Engineer: The target is a DUF961 domain-containing protein from Comamonadaceae: MAHIIKVTGFKAFKGFVNGEGINSGTLFSEVRLDTRYNKPGENIKGGIATEEWKMPDADTVFRMQHIPLPFMVELDVERVSNGKESKEVVLGARPVEHAQPKPATASAASAKAAVPA
The starting antibody Fv, numbered sequentially along each chain, is: VH: QVQLVQSGAEVKKPGSSVKVSCKASGGSFSEYTVSWVRQAPGQGLEYLGEVLPVLGVANYNKKFKGRVTITADKSTSTAYMELSSLRSEDTAVYYCARETIWLSVRYPYEQYWGQGTMVTVSS VL: DVVMTQSPLSLPVTLGQPASISCRSSQSLLDSNGYTNLNWFQQRPGQSPRRLIYKVSNRDSGVPDRFSGSGSGTDFTLKISRVEAEDVGVYYCMQEVGGIWTFGQGTKLEIK

Folding the sequences together gives this model.
Amino acid sequence: MAHIIKVTGFKAFKGFVNGEGINSGTLFSEVRLDTRYNKPGENIKGGIATEEWKMPDADTVFRMQHIPLPFMVELDVERVSNGKESKEVVLGARPVEHAQPKPATASAASAKAAVPA
Amino acid sequence: QVQLVQSGAEVKKPGSSVKVSCKASGGSFSEYTVSWVRQAPGQGLEYLGEVLPVLGVANYNKKFKGRVTITADKSTSTAYMELSSLRSEDTAVYYCARETIWLSVRYPYEQYWGQGTMVTVSS
Amino acid sequence: DVVMTQSPLSLPVTLGQPASISCRSSQSLLDSNGYTNLNWFQQRPGQSPRRLIYKVSNRDSGVPDRFSGSGSGTDFTLKISRVEAEDVGVYYCMQEVGGIWTFGQGTKLEIK
């Protein structure tokens, strides 16, 4: 399932720390807070929060570091489980051209295989 | 099948500019980057930069900073490389190459090359 | 700034014999999903470059299985198990970091 996010920030690191190789990247996006259960005087939420997306590696982020913020990205997300918990894992990311989409209405194109002649 | 067709050979004087085109057919132009590589006669390959057609954003090798401009026109599926302030050392075959922008093992990592464009800079 | 160093720069080989080309990076290349890892290119005389191997060891479509890539860290190798006449050309290793391509100097493979 494709996710389109508005990237408002990023960080990445590729290198060695205490002899251990580190290769990590993160995109930060905005997400609307869920107001469906608001009860004035009891429980309210409103506005926009920041969400983190762990990338497959640092280079996924490095390749986008020159793009002016904010920009739209399509994520290739897969749900995985260790038998106790499940989580979403980002398998890939690509920048996309779009004005900020309204929530729950955007979708993305797929790639295709090619066979050289 | 994807093809990249480049503009024809050019002869230029020092100090002028050259603009090489690279027209793609097949596939969605906006789902790929277009990179530019040159090769001086008898020499190895040298990267100039790339453009991301979907956003029109370029990324350049710092060696060419200020002299190279790489652009794309989505409506014609054509990428352009313009090199200014030409010197005799810029004499080379200029290649465009296209590769997928996905960084996922789920998708094939495709790469295709143009035929090359000879640019000769001579007084 | 990453420097890619190939060895040898000139490689004369007898038809049907194996060939091996080394590529060393000045910085350790972390193994990952491979999208920014080491690649190998072939350029036959008078032709555009052609990718042979991506992500260290994956053959591109249509590349004969006599070509194989291996390595990790800073040291990488392209092997041709049995050289054929059509294999004449220059071979380049390349690393992509942040969208920037860095090529080795090239290794010219010739039939002796």

Analyst: Every structure and outcome here is a model's prediction, and none comes from an experiment.

Engineer: In HC T33S/W102E, the original Thr33 grazes target Arg63, and Trp102 rests against target Glu74, Asp76, Ala93 and Arg94. Which binds more strongly, the mutant or the starting template?

Analyst: The template is predicted to, by far. The mutant has no reliable pose. Glutamate probably sacrifices the ring's packing and repels the two target acids.

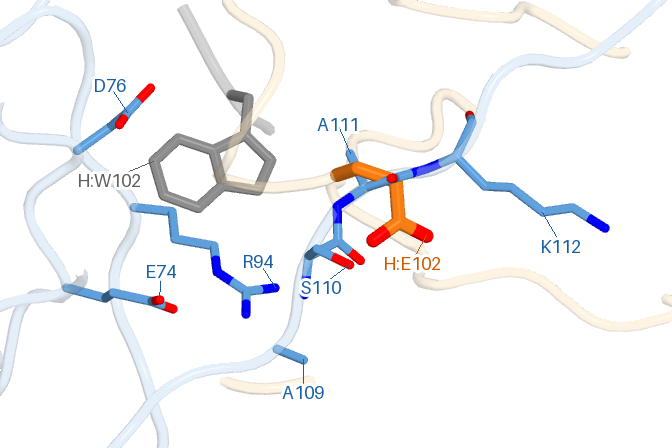
HC W102E overlaid on the template pose near target Glu74, Asp76 and Arg94, with the old side chain gray, the new orange and target residues blue. The close-ups each come from a single predicted structure, whose polar contacts are dashed; some don't hold up in repeat predictions, and the text doesn't count them.

Engineer: What's the effect of HC Y107F/Y109E? Tyr107 brushes target Asp76, while Tyr109 has no lasting contact.

Analyst: Neutral, as predicted, so the template stays. HC Phe107 lies against Asp76 and HC Glu109 remains unengaged, suggesting neither hydroxyl matters much.

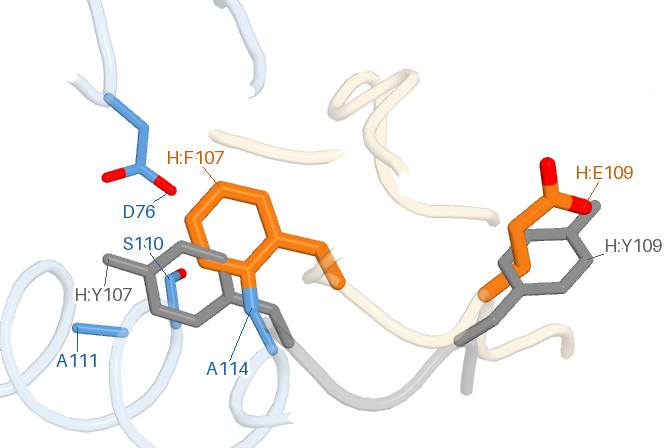
HC Y107F/Y109E with target Asp76, Ser110 and Ala111.

Engineer: Is the interaction likely to be reinforced by HC S104P with LC V97A/G99Y? Ser104 hydrogen-bonds to target Asp76, Val97 has no stable partner, and Gly99 skims target Arg63.

Analyst: No, it is predicted to be badly undermined, with no dependable pose. Proline cannot keep serine's hydrogen bond, though the bulky tyrosine could also interfere.

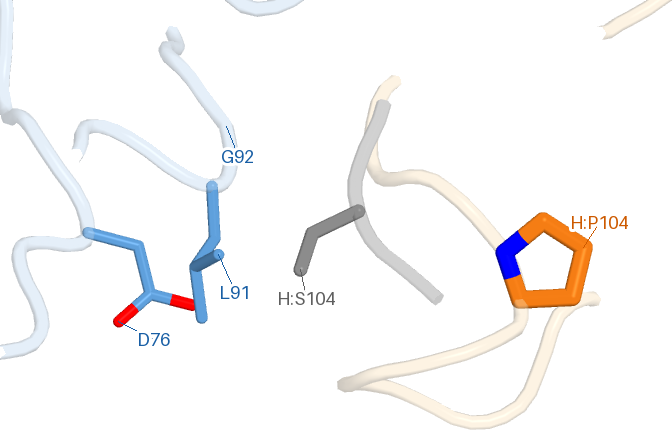
HC S104P overlaid on the template pose near target Asp76, Leu91 and Gly92.

Engineer: Would HC V54Y/E99Q count as affinity-maturing? Val54 contacts target Val96 and Glu97, and Glu99 forms a salt bridge with target Arg63.

Analyst: No, predicted affinity erodes sharply, and the placement is uncertain. Glutamine removes the bridging charge, and tyrosine may not fit valine's space.

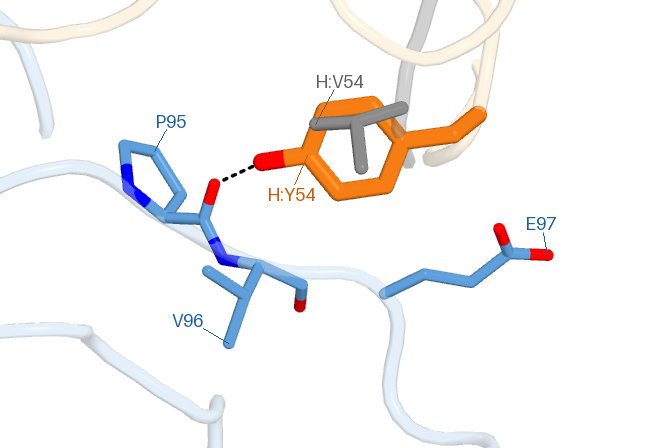
HC V54Y with target Pro95, Val96 and Glu97.

Engineer: Rank HC T33S/L52F/W102E against the template. Thr33 grazes target Arg63, Leu52 meets target Pro95, and Trp102 covers target Glu74, Asp76, Ala93 and Arg94.

Analyst: The template's predicted binding is much stronger. No convincing pose emerges, and losing the tryptophan is again a plausible cause.

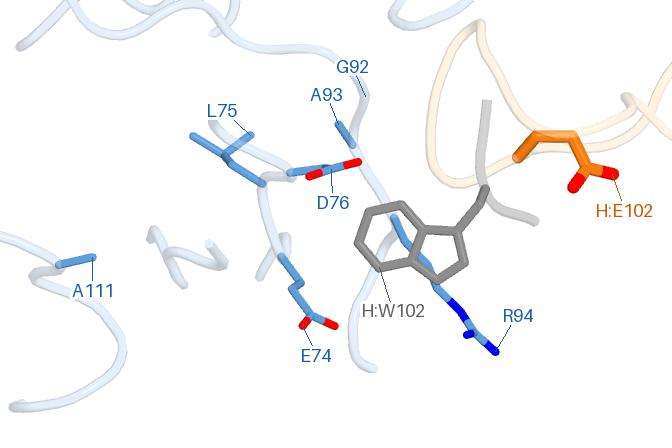
HC W102E with target Glu74, Asp76, Ala93 and Arg94.

Engineer: What's the effect of HC S30N/L52F/W102E? It replaces the same leucine and tryptophan, plus Ser30, which has no persistent contact.

Analyst: Strongly negative in the prediction, without a settled pose. HC W102E is common to three such losses, making it the leading suspect, although it never appears alone.

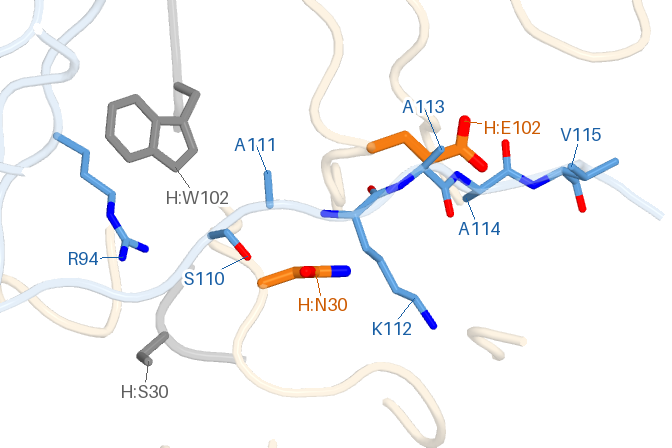
HC S30N/W102E overlaid on the template pose near target Arg94 and Ser110 through Val115.

Engineer: Is HC E31F with LC T36Y likely to reinforce binding? Glu31 lies against target Arg94 in a salt bridge, and Thr36 just reaches target Lys14.

Analyst: No, modelled binding is severely undermined, and the pose is unresolved. Phenylalanine cannot pair with arginine's charge, which may contribute.

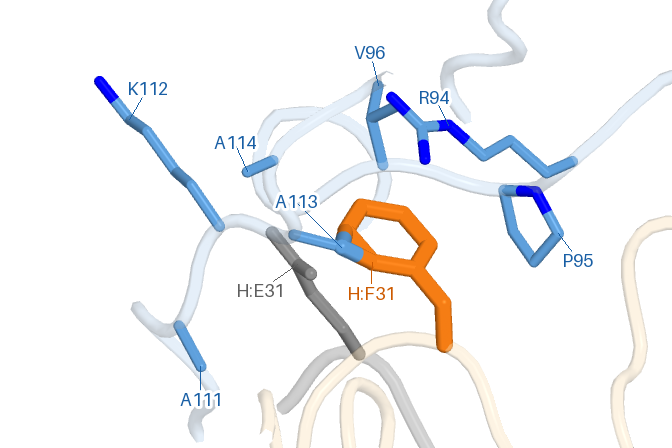
HC E31F with target Arg94, Pro95 and Val96.

Engineer: Would HC I101F/L103F/P108E, in CDR-H3, mature affinity? Ile101 contacts target Arg94. Leu103 only skims target Thr60, Arg63 and Leu91 through Ala93, and Pro108 has no steady partner.

Analyst: Yes, predicted affinity improves, and this becomes the template. In a shifted pose, HC Phe101 meets target Arg63, Met64, Ile67 and Pro95. HC Phe103 presses on Thr60 and Arg63 and shares a backbone hydrogen bond with Ala93, while HC Glu108 stays free. HC Val105 gains packing and a backbone hydrogen bond with Leu91, and LC Leu30 reaches target Gly15. The rings probably fill the space between the target's helix and strand better, but no mutation is isolated.

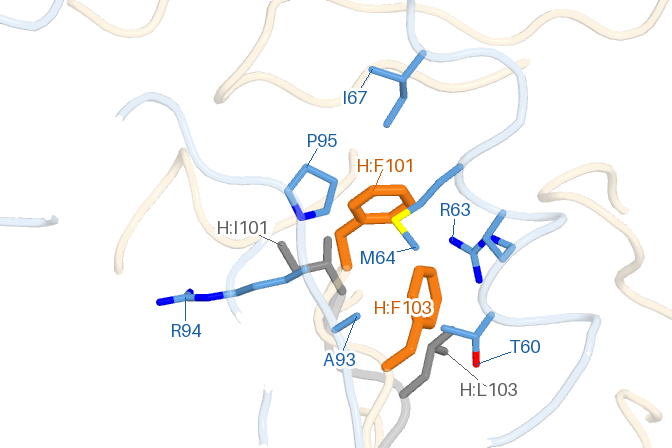
HC I101F/L103F with target Thr60, Arg63, Met64, Ile67, Ala93 and Pro95.

Engineer: How does HC E31D/W102E/F103L rank against this template? Glu31 now only brushes target Arg94, Trp102 keeps its four partners, and Phe103 holds target Thr60, Arg63 and Ala93.

Analyst: The template is predicted to bind far more strongly. The mutant lacks a trustworthy pose, plausibly because two interface rings disappear together.

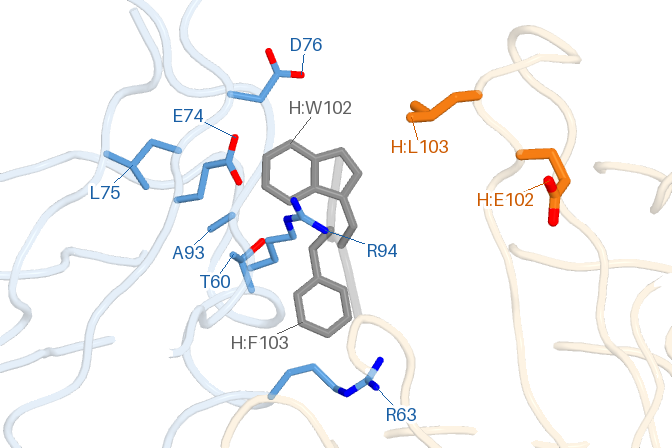
HC W102E/F103L overlaid on the template pose near target Arg63, Asp76 and Ala93.

Engineer: And the effect of HC E31F/F103A/V105P? Glu31 and Phe103 have those same contacts, while Val105 touches target Pro56 and Leu91, bonding to the latter's backbone.

Analyst: Negative, as modelled. The pose moves, with HC Phe31 against target Arg94 and HC Ala103 disengaged. HC Pro105 touches Leu91 but cannot donate a backbone hydrogen bond, and LC Leu30 loses target Lys14 through Phe16. Alanine is probably too small to anchor the loop.

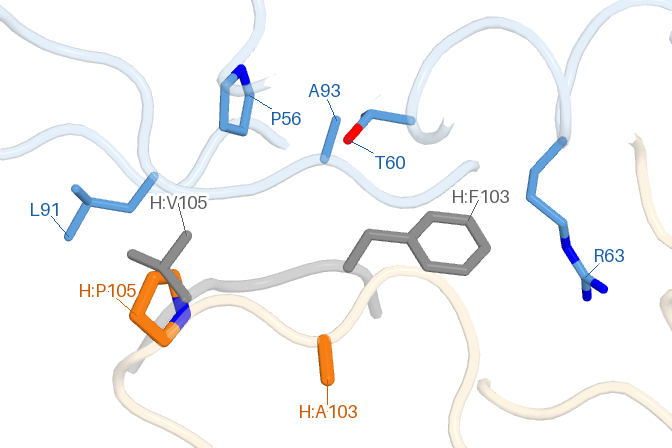
HC F103A/V105P with target Pro56, Arg63, Leu91 and Ala93.

Engineer: Is HC T33E/W102K with LC S32H likely to reinforce the interaction? Thr33 and Ser32 lightly touch target Arg63 and Asn23 respectively, and Trp102 still covers the acidic patch.

Analyst: No, predicted binding is greatly undermined, with no clear pose. Mutants carrying either charge at HC 102 fare badly, so lost aromatic packing seems a better explanation than repulsion alone.

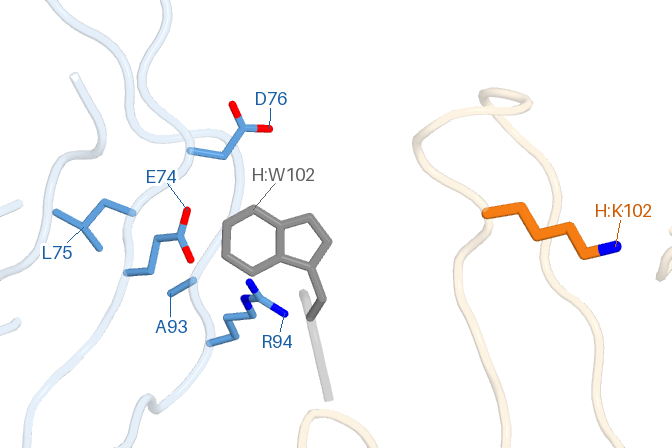
HC W102K overlaid on the template pose near target Glu74, Asp76 and Arg94.

Engineer: Would HC F103M with LC L30Y be affinity-maturing? Phe103 engages target Thr60, Arg63 and Ala93, and Leu30 lies along target Lys14 through Phe16.

Analyst: No, computed affinity stays about flat, and the template stands. HC Met103 keeps the same packing and backbone bond, so a long hydrophobic side chain apparently suffices in this pose. LC Tyr30 contacts target Phe16 and Gly21.

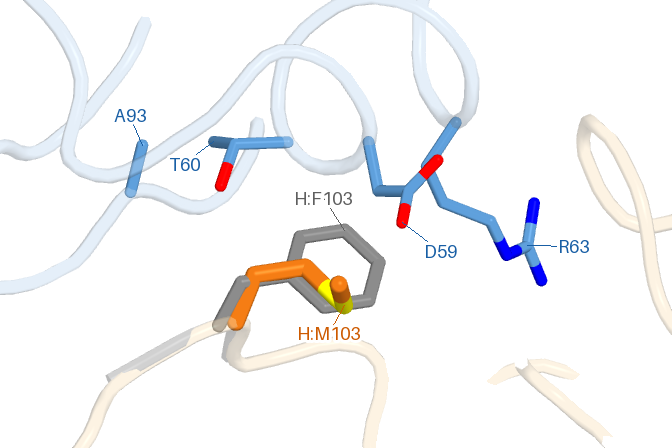
HC F103M with target Thr60, Arg63 and Ala93.

Engineer: Which binds more strongly, HC L55Q/F103V or the template? Leu55 sits against target Ile67 and Pro95, and Phe103 is as before.

Analyst: The template, by a wide predicted margin. The mutant cannot be placed confidently. Polar glutamine probably suits that hydrophobic patch poorly, and valine may lack the reach of phenylalanine or methionine.

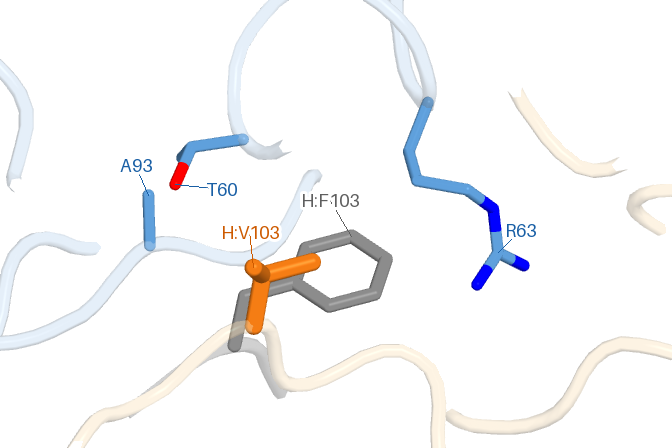
HC F103V with target Thr60, Arg63 and Ala93.

Engineer: What's the effect of HC V105P with LC D31Y? Val105 contacts target Pro56 and Leu91, including the backbone bond, while Asp31 has no consistent partner.

Analyst: Positive in the prediction, making this the template. LC Tyr31 spreads across target Lys14, Phe16, Gly21, Ile22 and Asn23, whereas HC Pro105 only grazes target Leu91 and Lys112. The pose rearranges: HC Phe103 gains target Glu74, Leu75 and Asp76, HC Trp102 leaves those acids, and HC Glu50 loses a salt bridge to target Arg63. Tyrosine's new packing is the likelier benefit, though proline may help reshape the loop.

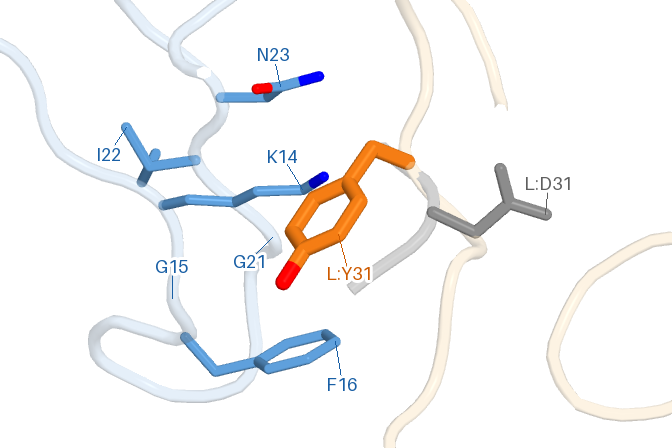
LC D31Y with target Lys14, Phe16, Gly21, Ile22 and Asn23.

Engineer: Is HC F103L with LC N33S likely to reinforce binding? Phe103 now spans target Glu74 through Asp76 and Gly92 through Arg94. Asn33 rests on target Asn23 and hydrogen-bonds to it and to target Pro56.

Analyst: No, it is expected to undermine it. In an altered pose, HC Leu103 has just a backbone bond to Ala93, and LC Ser33 disengages. HC Glu50 regains its bridge, but LC Tyr35 loses a hydrogen bond to target Asp57. Both smaller side chains probably fall short of their partners.

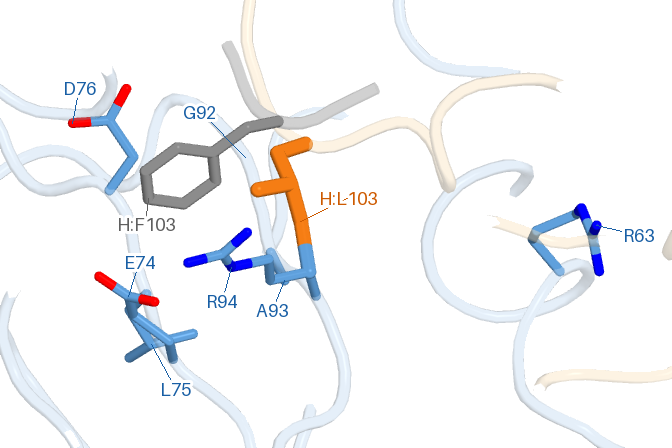
HC F103L with target Glu74 through Asp76 and Gly92 through Arg94.

Engineer: Would HC G27E/V54T/E108P mature affinity? Gly27 brushes target Ser107, Val54 contacts target Glu97, and Glu108 leans on target Lys112.

Analyst: No, predicted affinity erodes steeply. HC Glu27 and Pro108 make no lasting contact, while HC Thr54 meets target Val96 and Glu97. The pose shifts and HC Phe103 loses target Glu74 through Asp76, although HC Glu31 and Glu50 recover salt bridges. Proline at HC 108 may disfavor the template's loop shape, but its share is unclear.

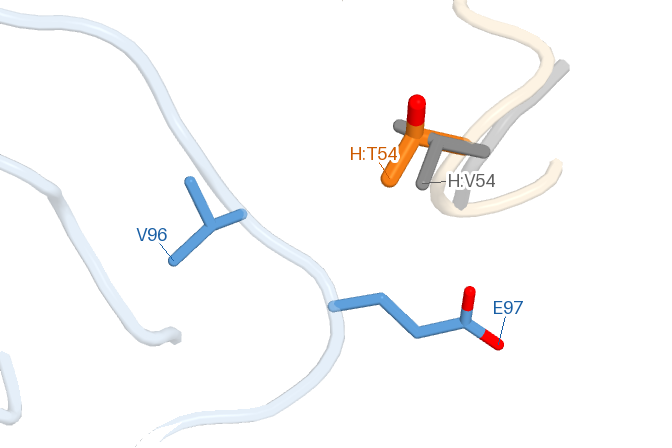
HC V54T with target Val96 and Glu97.

Engineer: Rank HC F101I/F103L against the template. Phe101 contacts target Arg63, Arg94 and Pro95, and Phe103 spans the two target strands.

Analyst: The template's computed binding is far stronger. HC Ile101 keeps only Arg94, and HC Leu103 touches Arg63 and bonds to target Ala93's backbone. As the pose moves, HC Trp102 returns to the acids, but LC Tyr31 loses target Gly21 and Ile22. Together, the two rings seem to position both chains.

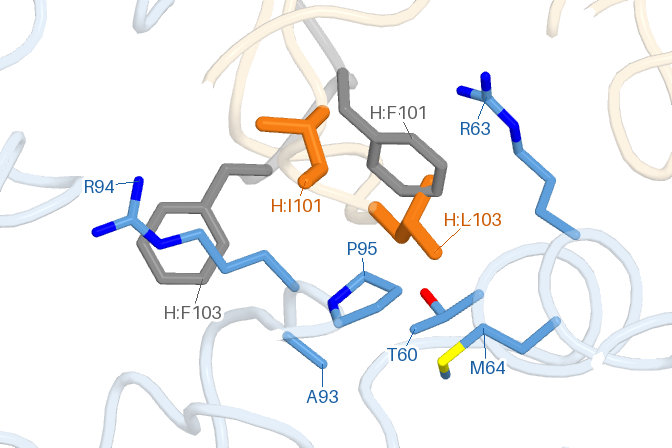
HC F101I/F103L with the template overlaid on the new pose, near target Arg63, Ala93, Arg94 and Pro95.

Engineer: Which design comes out best overall?

Analyst: The one carrying HC I101F/L103F/V105P/P108E and LC D31Y. It is predicted to bind far better than the start, with a moderately confident interface: VH: QVQLVQSGAEVKKPGSSVKVSCKASGGSFSEYTVSWVRQAPGQGLEYLGEVLPVLGVANYNKKFKGRVTITADKSTSTAYMELSSLRSEDTAVYYCARETFWFSPRYEYEQYWGQGTMVTVSS VL: DVVMTQSPLSLPVTLGQPASISCRSSQSLLYSNGYTNLNWFQQRPGQSPRRLIYKVSNRDSGVPDRFSGSGSGTDFTLKISRVEAEDVGVYYCMQEVGGIWTFGQGTKLEIK

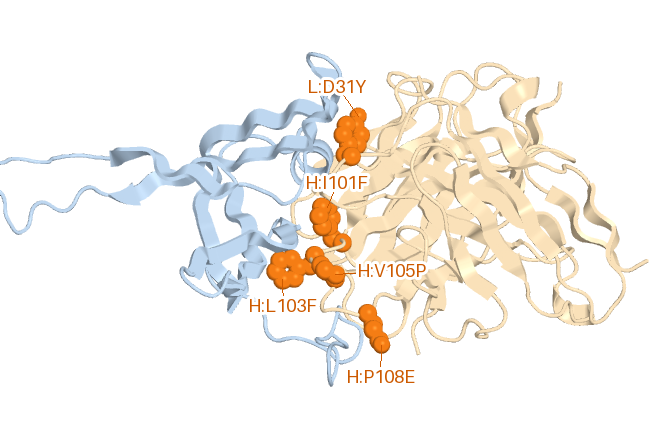
The final complex, with the target pale blue, the binder pale orange and side chains that differ from the start as orange spheres.

Engineer: What does this target want from a binder?

Analyst: The predictions favor an aromatic CDR-H3 core, with HC Phe101 and Trp102 around target Arg63 and HC Phe103 across the strands bearing target Asp76 and Ala93. They also favor LC Tyr31 on the target's Phe16 patch, beside hydrogen-bonding LC Asn33.

Around that core, the favored design keeps hydrophobic HC Leu52, Leu55 and Val57 at the target's Ile67 and Pro95 patch. The target's acids meet donors and positive charges: HC Ser104 at Asp76, HC Arg106 at Asp76 and Glu78, and HC Lys74 at Glu97.

The predictions argue against charge at HC 102, against alanine, valine or leucine at HC 103, and more tentatively against proline at HC 104 or 108. Every mutant combines mutations, so these individual preferences remain inferences.